# Reading a nanobody interface with Fasciclin-1

The target is the FAS1 domain of Fasciclin-1 from Drosophila melanogaster.

Target sequence: YTTVLGKLESDPMMSDTYKMGKFSHFNDQLNNTQRRFTYFVPRDKGWQKTELDYPSAHKKLFMADFSYHSKSILERHLAISDKEYTMKDLVKFSQESGSVILPTFRDSLSIRVEEEAGRYVIIWNYKKINVYRPDVECTNGIIHVIDYPL

Starting nanobody, numbered sequentially rather than by an antibody scheme: QVQLVESGGGLVQPGGSLRLSCAASGFTLFKNFMTWVRQAPGKGPEWIAVILGHAPITRTDSTKGRFTISRDNAKNTLYLQMTSLKPEDTALYYCAKIRGLLGGIEYRGPGTQVTVSS

Folding the sequences together gives this model.
Amino acid sequence: YTTVLGKLESDPMMSDTYKMGKFSHFNDQLNNTQRRFTYFVPRDKGWQKTELDYPSAHKKLFMADFSYHSKSILERHLAISDKEYTMKDLVKFSQESGSVILPTFRDSLSIRVEEEAGRYVIIWNYKKINVYRPDVECTNGIIHVIDYPL
Amino acid sequence: QVQLVESGGGLVQPGGSLRLSCAASGFTLFKNFMTWVRQAPGKGPEWIAVILGHAPITRTDSTKGRFTISRDNAKNTLYLQMTSLKPEDTALYYCAKIRGLLGGIEYRGPGTQVTVSS
């Protein structure tokens, strides 16, 4: 296994998320072995869809002048804890509590996770987001590759 | 009215264990950042651990692996499970509601004294 950062850097599916984190210095924390990360990583096709939906906002995500906004967006994708959470954990929490509430750097992430016909779906702010590749294990956390950004 | 009341402190021998409780009223623990802080004589406050929703975060290296923050939603009660206690753990322990990981204390309890001595 490699770190969350090592996985982002090596997997071409997550190339845009890696670049956003590098530009904004968000990625600097991702080699930290004192924390366990649960990182919801939009695959590149998910970012491409935001270009179609919100072209002006999408363009800014990769510009140095707007790196603070890019960092802020990535922050809500990164849960920070003493342990990482699998998709089955998140489904269980959703069933028990109605939602999953996880700490992020400045705030919280509140989602519901459901399993439908062998696939996982994240519900966030009334959006349904398919999980493309769940449970990618890393040395300091876990990555869930998702089809659209949160 | 928001209220936090700690209990479970006392005198314990080195290597021993204690579980501190923090009963909360006036708000729901589950949806708020909650922390345990300790204050030893002559030292500044030390933020031990934070919990929000399903996820605990240990804040200090000296207690990592020995202290665990948790809660019981039905009782609206926060816990700090302490094991392998050492004399340097002697302090006043209090729980607090905070505005976020970087935010300050909104409300705190009066605390419960933990004394670790032979």
């Amino acid at each position: 296994y490699t770190t969350v950062l090592g996985k982002l850097e090596s997997d071409p599916m997550m190339s845009d998320t890696y670049k956003m984190g590098k530009f904004s210095h968000f990625n600097d924390q991702l080699n930290n072995t004192q924390r366990r990360f649960t990182y919801f990583v939009p695959r590149d096709k998910g970012w491409q869809k935001t270009e179609l939906d919100y072209p002006s906002a999408h363009k800014k995500l990769f510009m140095a002048d707007f790196s603070y906004h890019s960092k802020s967006i990535l922050e809500r994708h990164l849960a920070i804890s003493d342990k990482e959470y699998t998709m089955k954990d998140l489904v269980k929490f959703s069933q028990e509590s109605g939602s999953v509430i996880l700490p992020t750097f400045r705030d919280s992430l509140s989602i519901r996770v459901e399993e439908e016909a062998g696939r996982y779906v994240i519900i966030w702010n009334y959006k349904k987001i398919n999980v493309y590749r769940p449970d990618v294990e890393c040395t300091n956390g876990i990555i869930h590759v998702i089809d659209y950004p949160l | 009215q928001v209220q936090l009341v700690e209990s479970g402190g006392g005198l314990v021998q080195p290597g021993g264990s204690l579980r501190l409780s923090c009963a909360a009223s006036g708000f729901t623990l589950f949806k708020n950042f909650m922390t345990w802080v300790r204050q030893a004589p002559g030292k500044g406050p030390e933020w031990i651990a934070v919990i929000l929703g399903h996820a605990p975060i240990t804040r200090t290296d000296s207690t990592k692996g020995r202290f665990t923050i948790s809660r019981d939603n039905a009782k609206n009660t926060l816990y700090l499970q302490m094991t392998s206690l050492k004399p340097e753990d002697t302090a006043l322990y209090y729980c607090a509601k905070i505005r976020g990981l970087l935010g300050g204390i909104e409300y705190r309890g009066p605390g419960t004294q933990v004394t670790v001595s032979s």

All structures and binding effects described here are computed, not measured.

## CDR1, CDR2 and the target strand around I101

Binder F30 rests against target S97 and I101, while binder H54 hydrogen bonds with target Y85, S97 and I101 and touches F93 and V100. What happens with F to V at position 30 and H to M at position 54?

Result: The variant is predicted to be harmful, so the start remains the parent sequence. V30 only grazes target I101, and M54 loses the bonds to S97 and I101. Valine probably lacks reach, and methionine lacks histidine's polar ring.

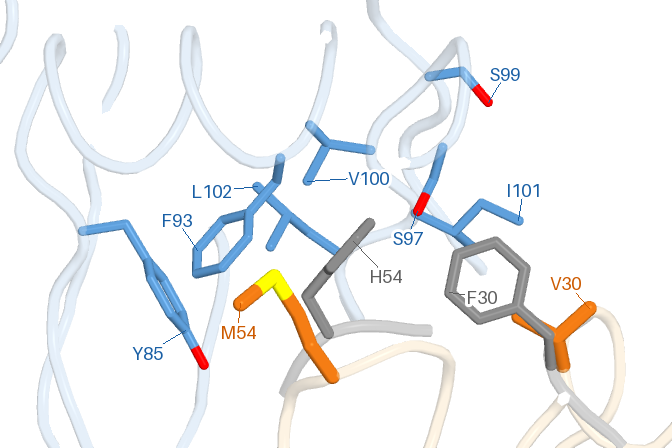
Binder V30 and M54 near target Y85, F93, S97 and I101, with old side chains gray, new ones orange and target residues blue. Only one of the repeated predictions is pictured each time, with dashes for its possible hydrogen bonds; a bond that most other predictions lack is treated as absent in the text.

Binder I57 contacts target P103, and binder L102 contacts target F105. How do I to V at position 57 and L to Y at position 102 fare?

Result: They are expected to enhance affinity greatly, and this becomes the parent sequence. V57 lightly brushes target R35, I80, S81, D82 and P103. Y102 stays against F105, perhaps benefiting from aromatic pairing. Binder K31, L52 and L101 gain contacts, though H54 loses its backbone bond to target I101. Neither mutation can claim sole credit.

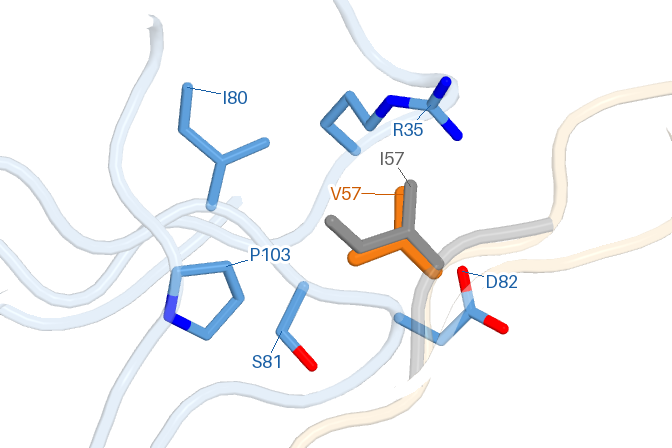
I to V at position 57, near target R35, S81 and P103.

Binder K31 leans on target I101, and the backbone of binder P56 bonds to target S81 and D82. What about K to Y at position 31 with P to I at position 56?

Result: This is computed to be strongly unfavorable. The binder cannot be placed reliably, so no contacts explain the loss.

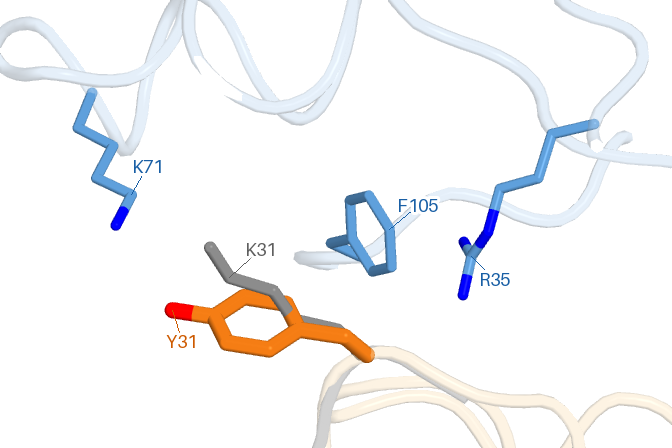
K to Y at position 31, near target R35, K71 and F105, with the old binder overlaid on the new pose.

Binder K31 still meets target I101, and H54 engages target Y85, F93 and S97. What follows from K to N at position 31 and H to P at position 54?

Result: The pair is expected to hurt badly, and the pose becomes uncertain. Proline may distort CDR2, though the asparagine could also contribute.

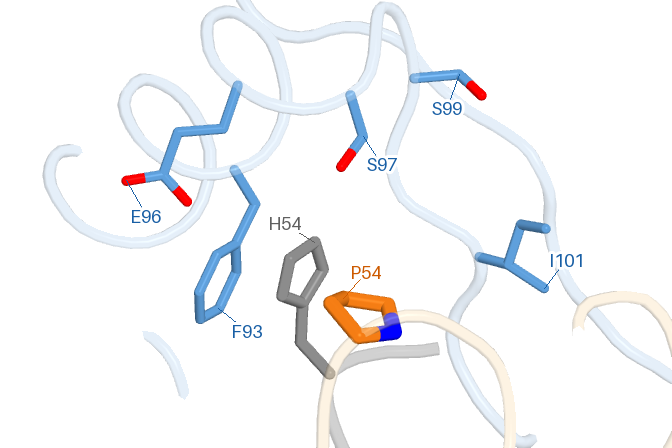
H to P at position 54, near target F93, S97 and I101.

Binder A55 nestles against target Y85 and P103. What if A to H at position 55 accompanies K to M at position 31, beside target I101?

Result: The variant is predicted to be very harmful, with no dependable binding geometry. Histidine may be too large for alanine's space.

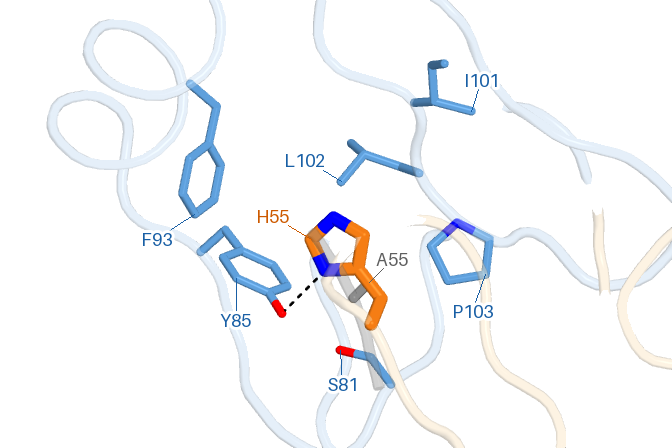
A to H at position 55, near target Y85 and P103.

Binder K31 contacts target I101, while V57 skims the target around I80 and P103. How do K to T at position 31 and V to I at position 57 compare?

Result: They are expected to reduce affinity. I57 presses against target I80 and P103, and binder H54 gains contacts, but T31 scarcely reaches target I101. Binder F30, L52 and A55 also lose packing, which may outweigh the gains.

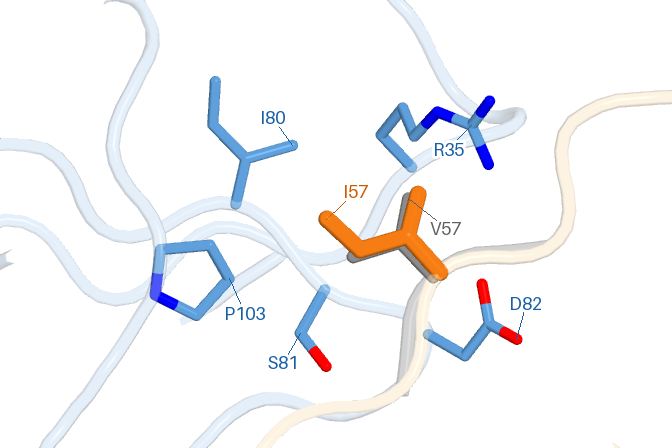
V to I at position 57, near target I80 and P103.

## The surface from target Y85 to F105

Binder F33 covers target P103, D107 and S108, and binder Y102 meets target F105. What do F to T at position 33 and Y to W at position 102 do?

Result: Together they are computed to be highly unfavorable, leaving no trustworthy pose. Losing F33's broad ring is one possible cause.

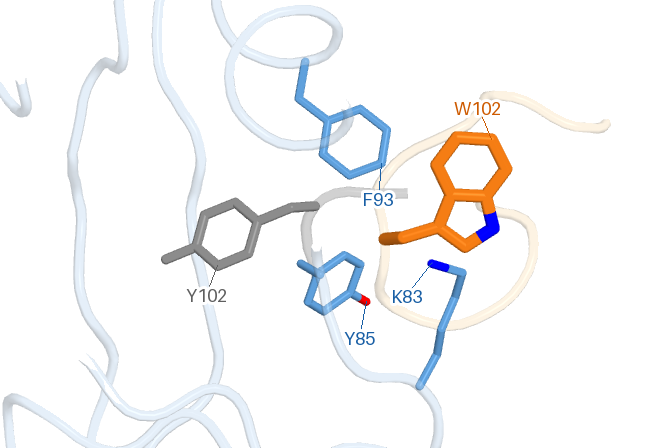
Y to W at position 102, near target K83, Y85 and F93, with the old binder overlaid on the new pose.

Binder G53 just reaches target I101, and H54 contacts target Y85, F93 and S97. What about G to V at position 53 with H to L at position 54?

Result: This is expected to reduce affinity sharply, and the binder's placement is unresolved. Valine may crowd the loop, while leucine's side chain cannot hydrogen bond.

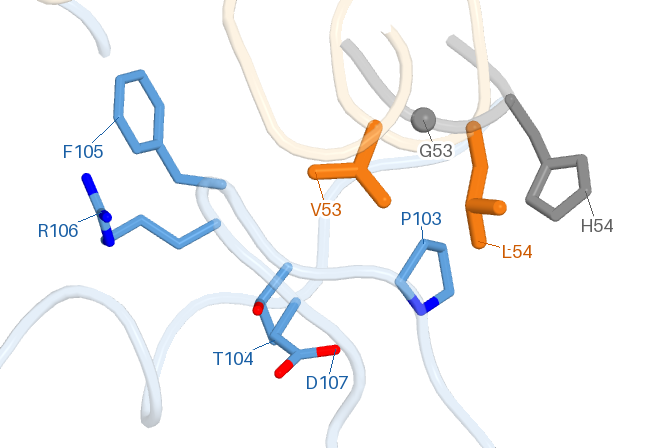
Binder V53 and L54 near target P103, F105 and D107, with the old binder overlaid on the new pose.

## CDR2 beside target S81 and D82

Binder F30 touches target S97 and I101, while P56 holds target S81 and D82 through its backbone. What comes of F to Y at position 30 and P to Y at position 56?

Result: The variant is predicted to be slightly helpful and becomes the parent sequence. Y30 adds a hydrogen bond to the target S99 backbone. Y56 keeps the backbone bonds and lies against target D82 and K83, plausibly burying more surface. Binder H54 switches a bond from target S97 to E96.

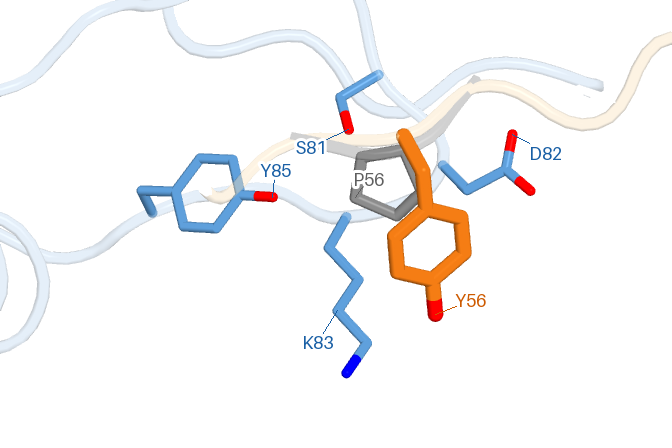
P to Y at position 56, near target S81, D82 and K83.

Binder H54 now engages target Y85, F93 and E96, and Y102 rests on target F105. How do H to L at position 54 and Y to Q at position 102 perform?

Result: They are expected to hurt severely, and no convincing pose emerges. Both variants carrying L54 fare poorly, which casts suspicion on it without isolating it.

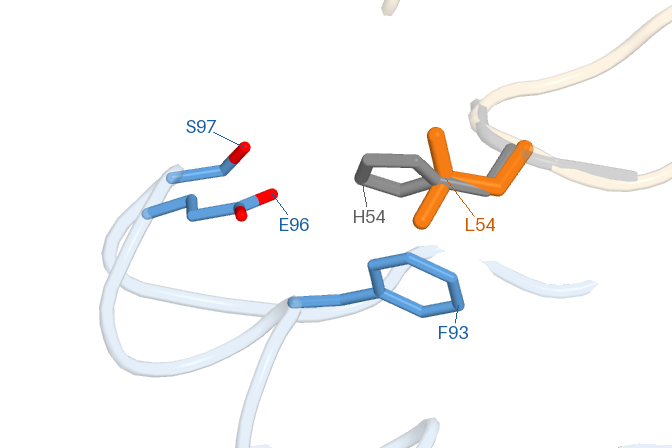
H to L at position 54, near target F93, E96 and S97.

Binder F33 lies on target P103 and D107, and V57 on target R35 and S81. What happens with F to N at position 33 and V to G at position 57?

Result: The combination is predicted to be very harmful. Its binding geometry is unclear, but both mutations remove nonpolar surface that probably helps seat the binder.

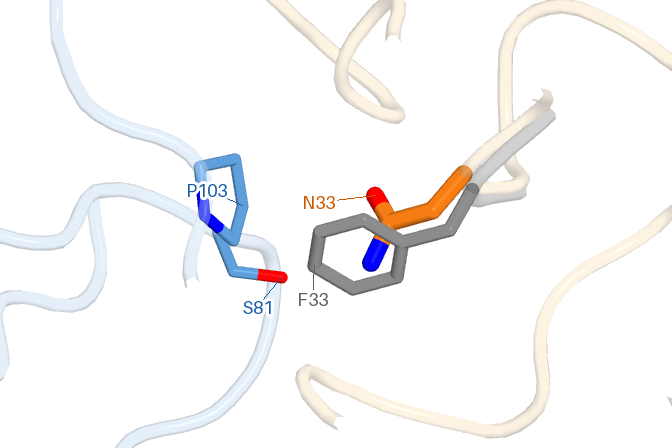
F to N at position 33, near target S81 and P103, with the old binder overlaid on the new pose.

Binder Y56 rests against target D82 and K83, and V57 against target R35 and S81. What if Y to P at position 56 and V to I at position 57 restore the starting residues?

Result: The reversal is computed to be strongly unfavorable. P56 retains the backbone bonds but loses the ring's packing, a likely cost. I57 adds contacts with target I80 and P103, so touching more residues does not guarantee a better design.

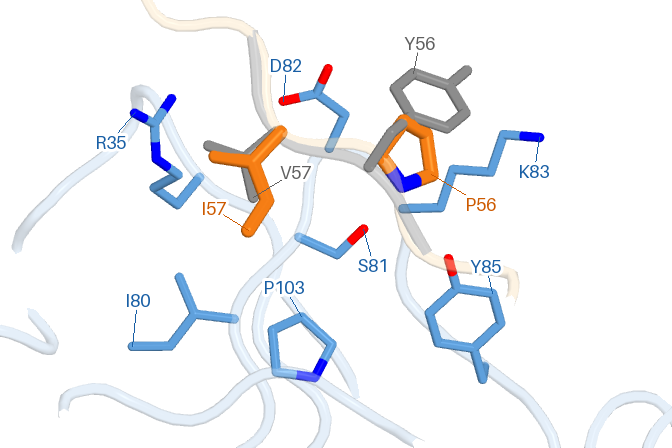
Binder P56 and I57 near target R35, I80, D82 and K83.

## Around target F93 and S97

Binder Y30 contacts target S97 and I101 and bonds to the S99 backbone. What does Y to F at position 30 do alone?

Result: It is expected to help, giving a new parent sequence. F30 keeps the packing without the hydroxyl's bond. Binder H54 leaves target E96 and regains S97, V100 and the I101 backbone, suggesting that the hydroxyl disturbed its fit. This parent differs from the second variant only by Y56, so the gain over that variant belongs to Y56.

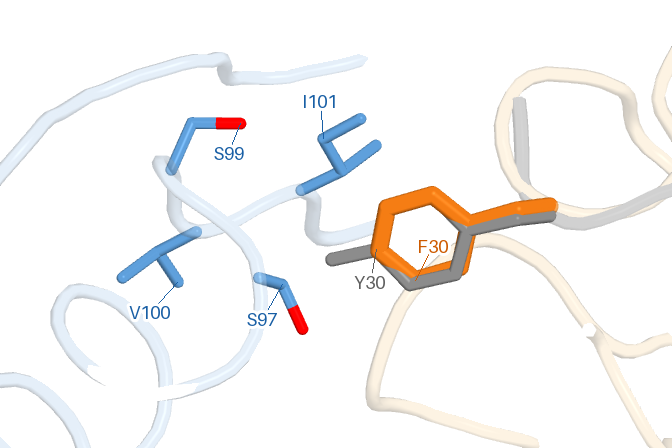
Y to F at position 30, near target S97, S99 and I101.

Binder H54 now touches target F93 and V100 and bonds with Y85, S97 and I101. How does H to W at position 54 fare?

Result: This single mutation is expected to reduce affinity greatly. W54 keeps target F93 and S97 but loses Y85, V100 and I101, and binder F30 and L52 also lose packing. The larger ring probably cannot fit histidine's hydrogen bond network.

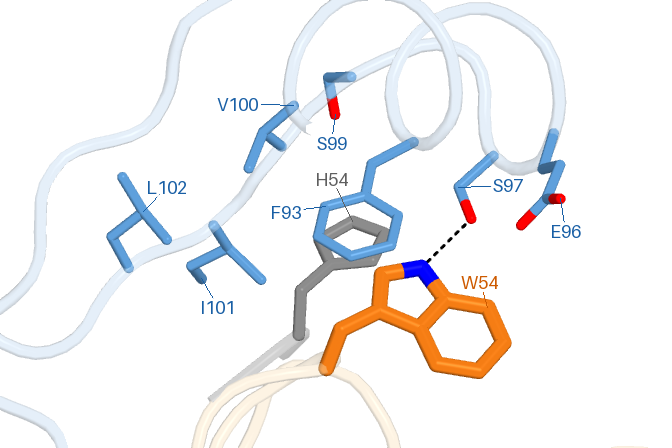
H to W at position 54, near target F93, S97 and I101.

## The binder's aromatic residues and their neighbors

Binder Y56 engages target S81 and D82, and Y102 meets target F105. What about Y to H at position 56 with Y to W at position 102?

Result: The variant is predicted to be harmless but no better, so the parent sequence stays. H56 loses the bond to target S81 and adds one to D82. W102 rests on target F105 and bonds to its backbone. Tolerance of tryptophan here points toward T33 as the problem in their earlier pairing.

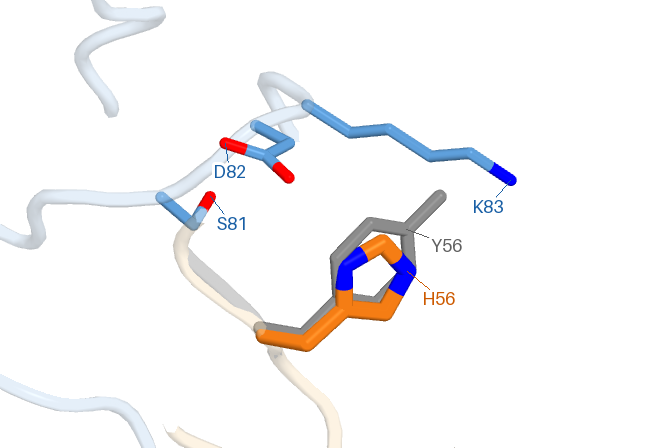
Y to H at position 56, near target S81, D82 and K83.

Binder F30 sits on target S97 and I101, and V57 on target R35 and S81. What follows from F to W at position 30 and V to Y at position 57?

Result: They are computed to be highly unfavorable. W30 keeps the same partners, while Y57 bonds to target R35 but leaves S81. Binder H54 and L101 lose contacts, hinting that the extra bulk shifts the interface.

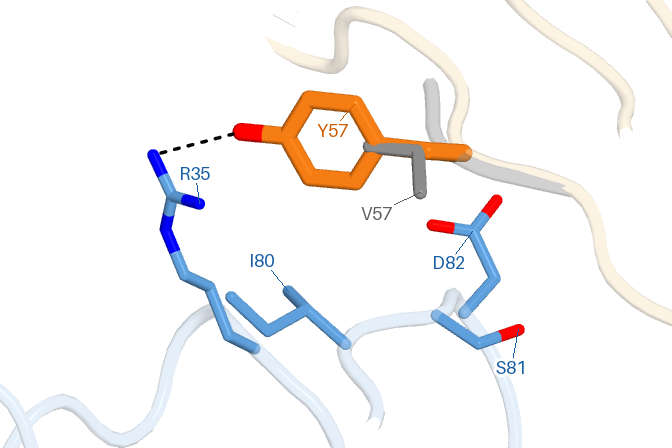
V to Y at position 57, near target R35 and S81.

Binder K31 touches target I101, and A55 touches target Y85 and P103. How do K to L at position 31 and A to S at position 55 compare?

Result: The pair is expected to hurt substantially. The modelled complex is too uncertain to show why.

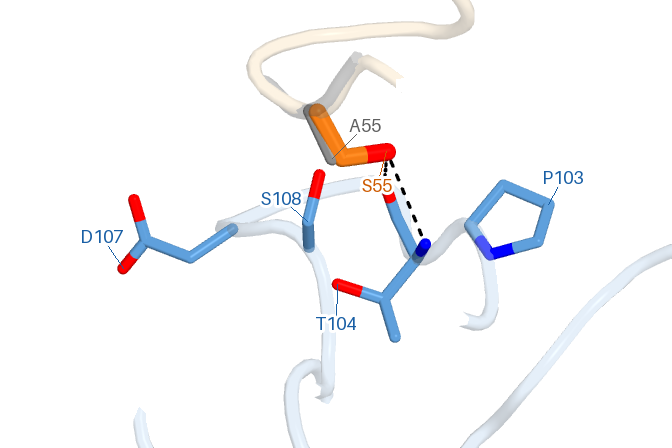
A to S at position 55, near target P103, D107 and S108, with the old binder overlaid on the new pose.

Binder F33 spans target P103, D107 and S108, while H54 bonds with target Y85, S97 and I101. What do F to P at position 33 and H to V at position 54 do?

Result: They are predicted to be very harmful. P33 makes no lasting contact, and V54 retains only target F93. A new salt bridge from binder R99 to target D107 apparently cannot compensate.

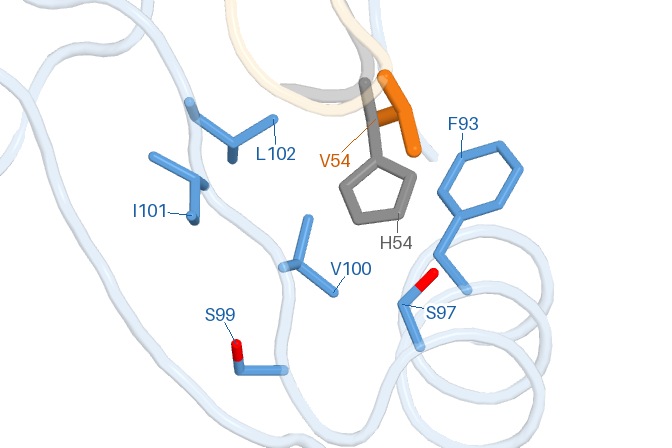
H to V at position 54, near target F93, S97 and I101.

Binder L52 lies against target I101, P103 and S108, and Y56 engages target S81 and D82. What happens with L to A at position 52 and Y to V at position 56?

Result: This is computed to be slightly unfavorable. A52 only skims target I101 and P103, and V56 keeps just the backbone bond to D82. Reduced packing probably accounts for the modest cost.

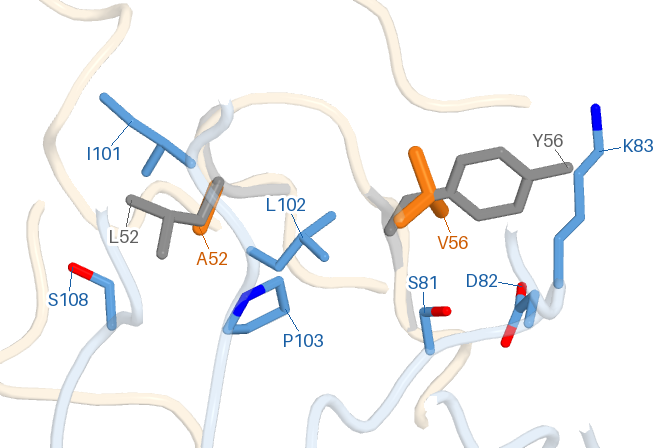
Binder A52 and V56 near target D82, I101 and P103.

## What this target wants

The best design carries P to Y at position 56, I to V at position 57 and L to Y at position 102. Its interface is modelled with confidence, and it is predicted to be far better than the start.

Best sequence: QVQLVESGGGLVQPGGSLRLSCAASGFTLFKNFMTWVRQAPGKGPEWIAVILGHAYVTRTDSTKGRFTISRDNAKNTLYLQMTSLKPEDTALYYCAKIRGLYGGIEYRGPGTQVTVSS

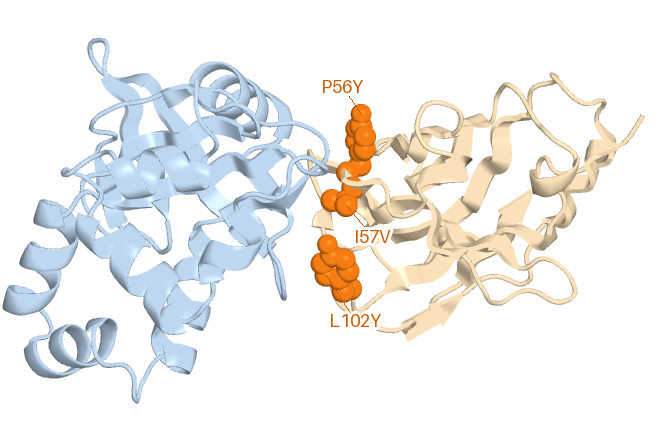
The whole final complex, with the target pale blue, the binder pale orange and side chains that differ from the start as orange spheres.

The predictions favor histidine at binder position 54, where it combines packing with hydrogen bonds to target Y85, S97 and I101. Every variant replacing it does worse, although only tryptophan is tested alone. Nearby, they favor small A55, a ring at 56 against target D82, and compact V57, with the backbones of 56 and the unchanged T58 bonding to the target.

Around CDR2, they favor phenylalanine at binder position 30 against target I101, another at 33 over target P103, and an aromatic side chain at 102 against target F105. Binder K31 and, less strongly, L52 appear worth keeping, though most of this evidence comes from paired mutations.

The predictions argue against extra bulk at 54, 55 or 57, removing the ring at 33, and adding a hydrogen bond at the expense of H54's fit.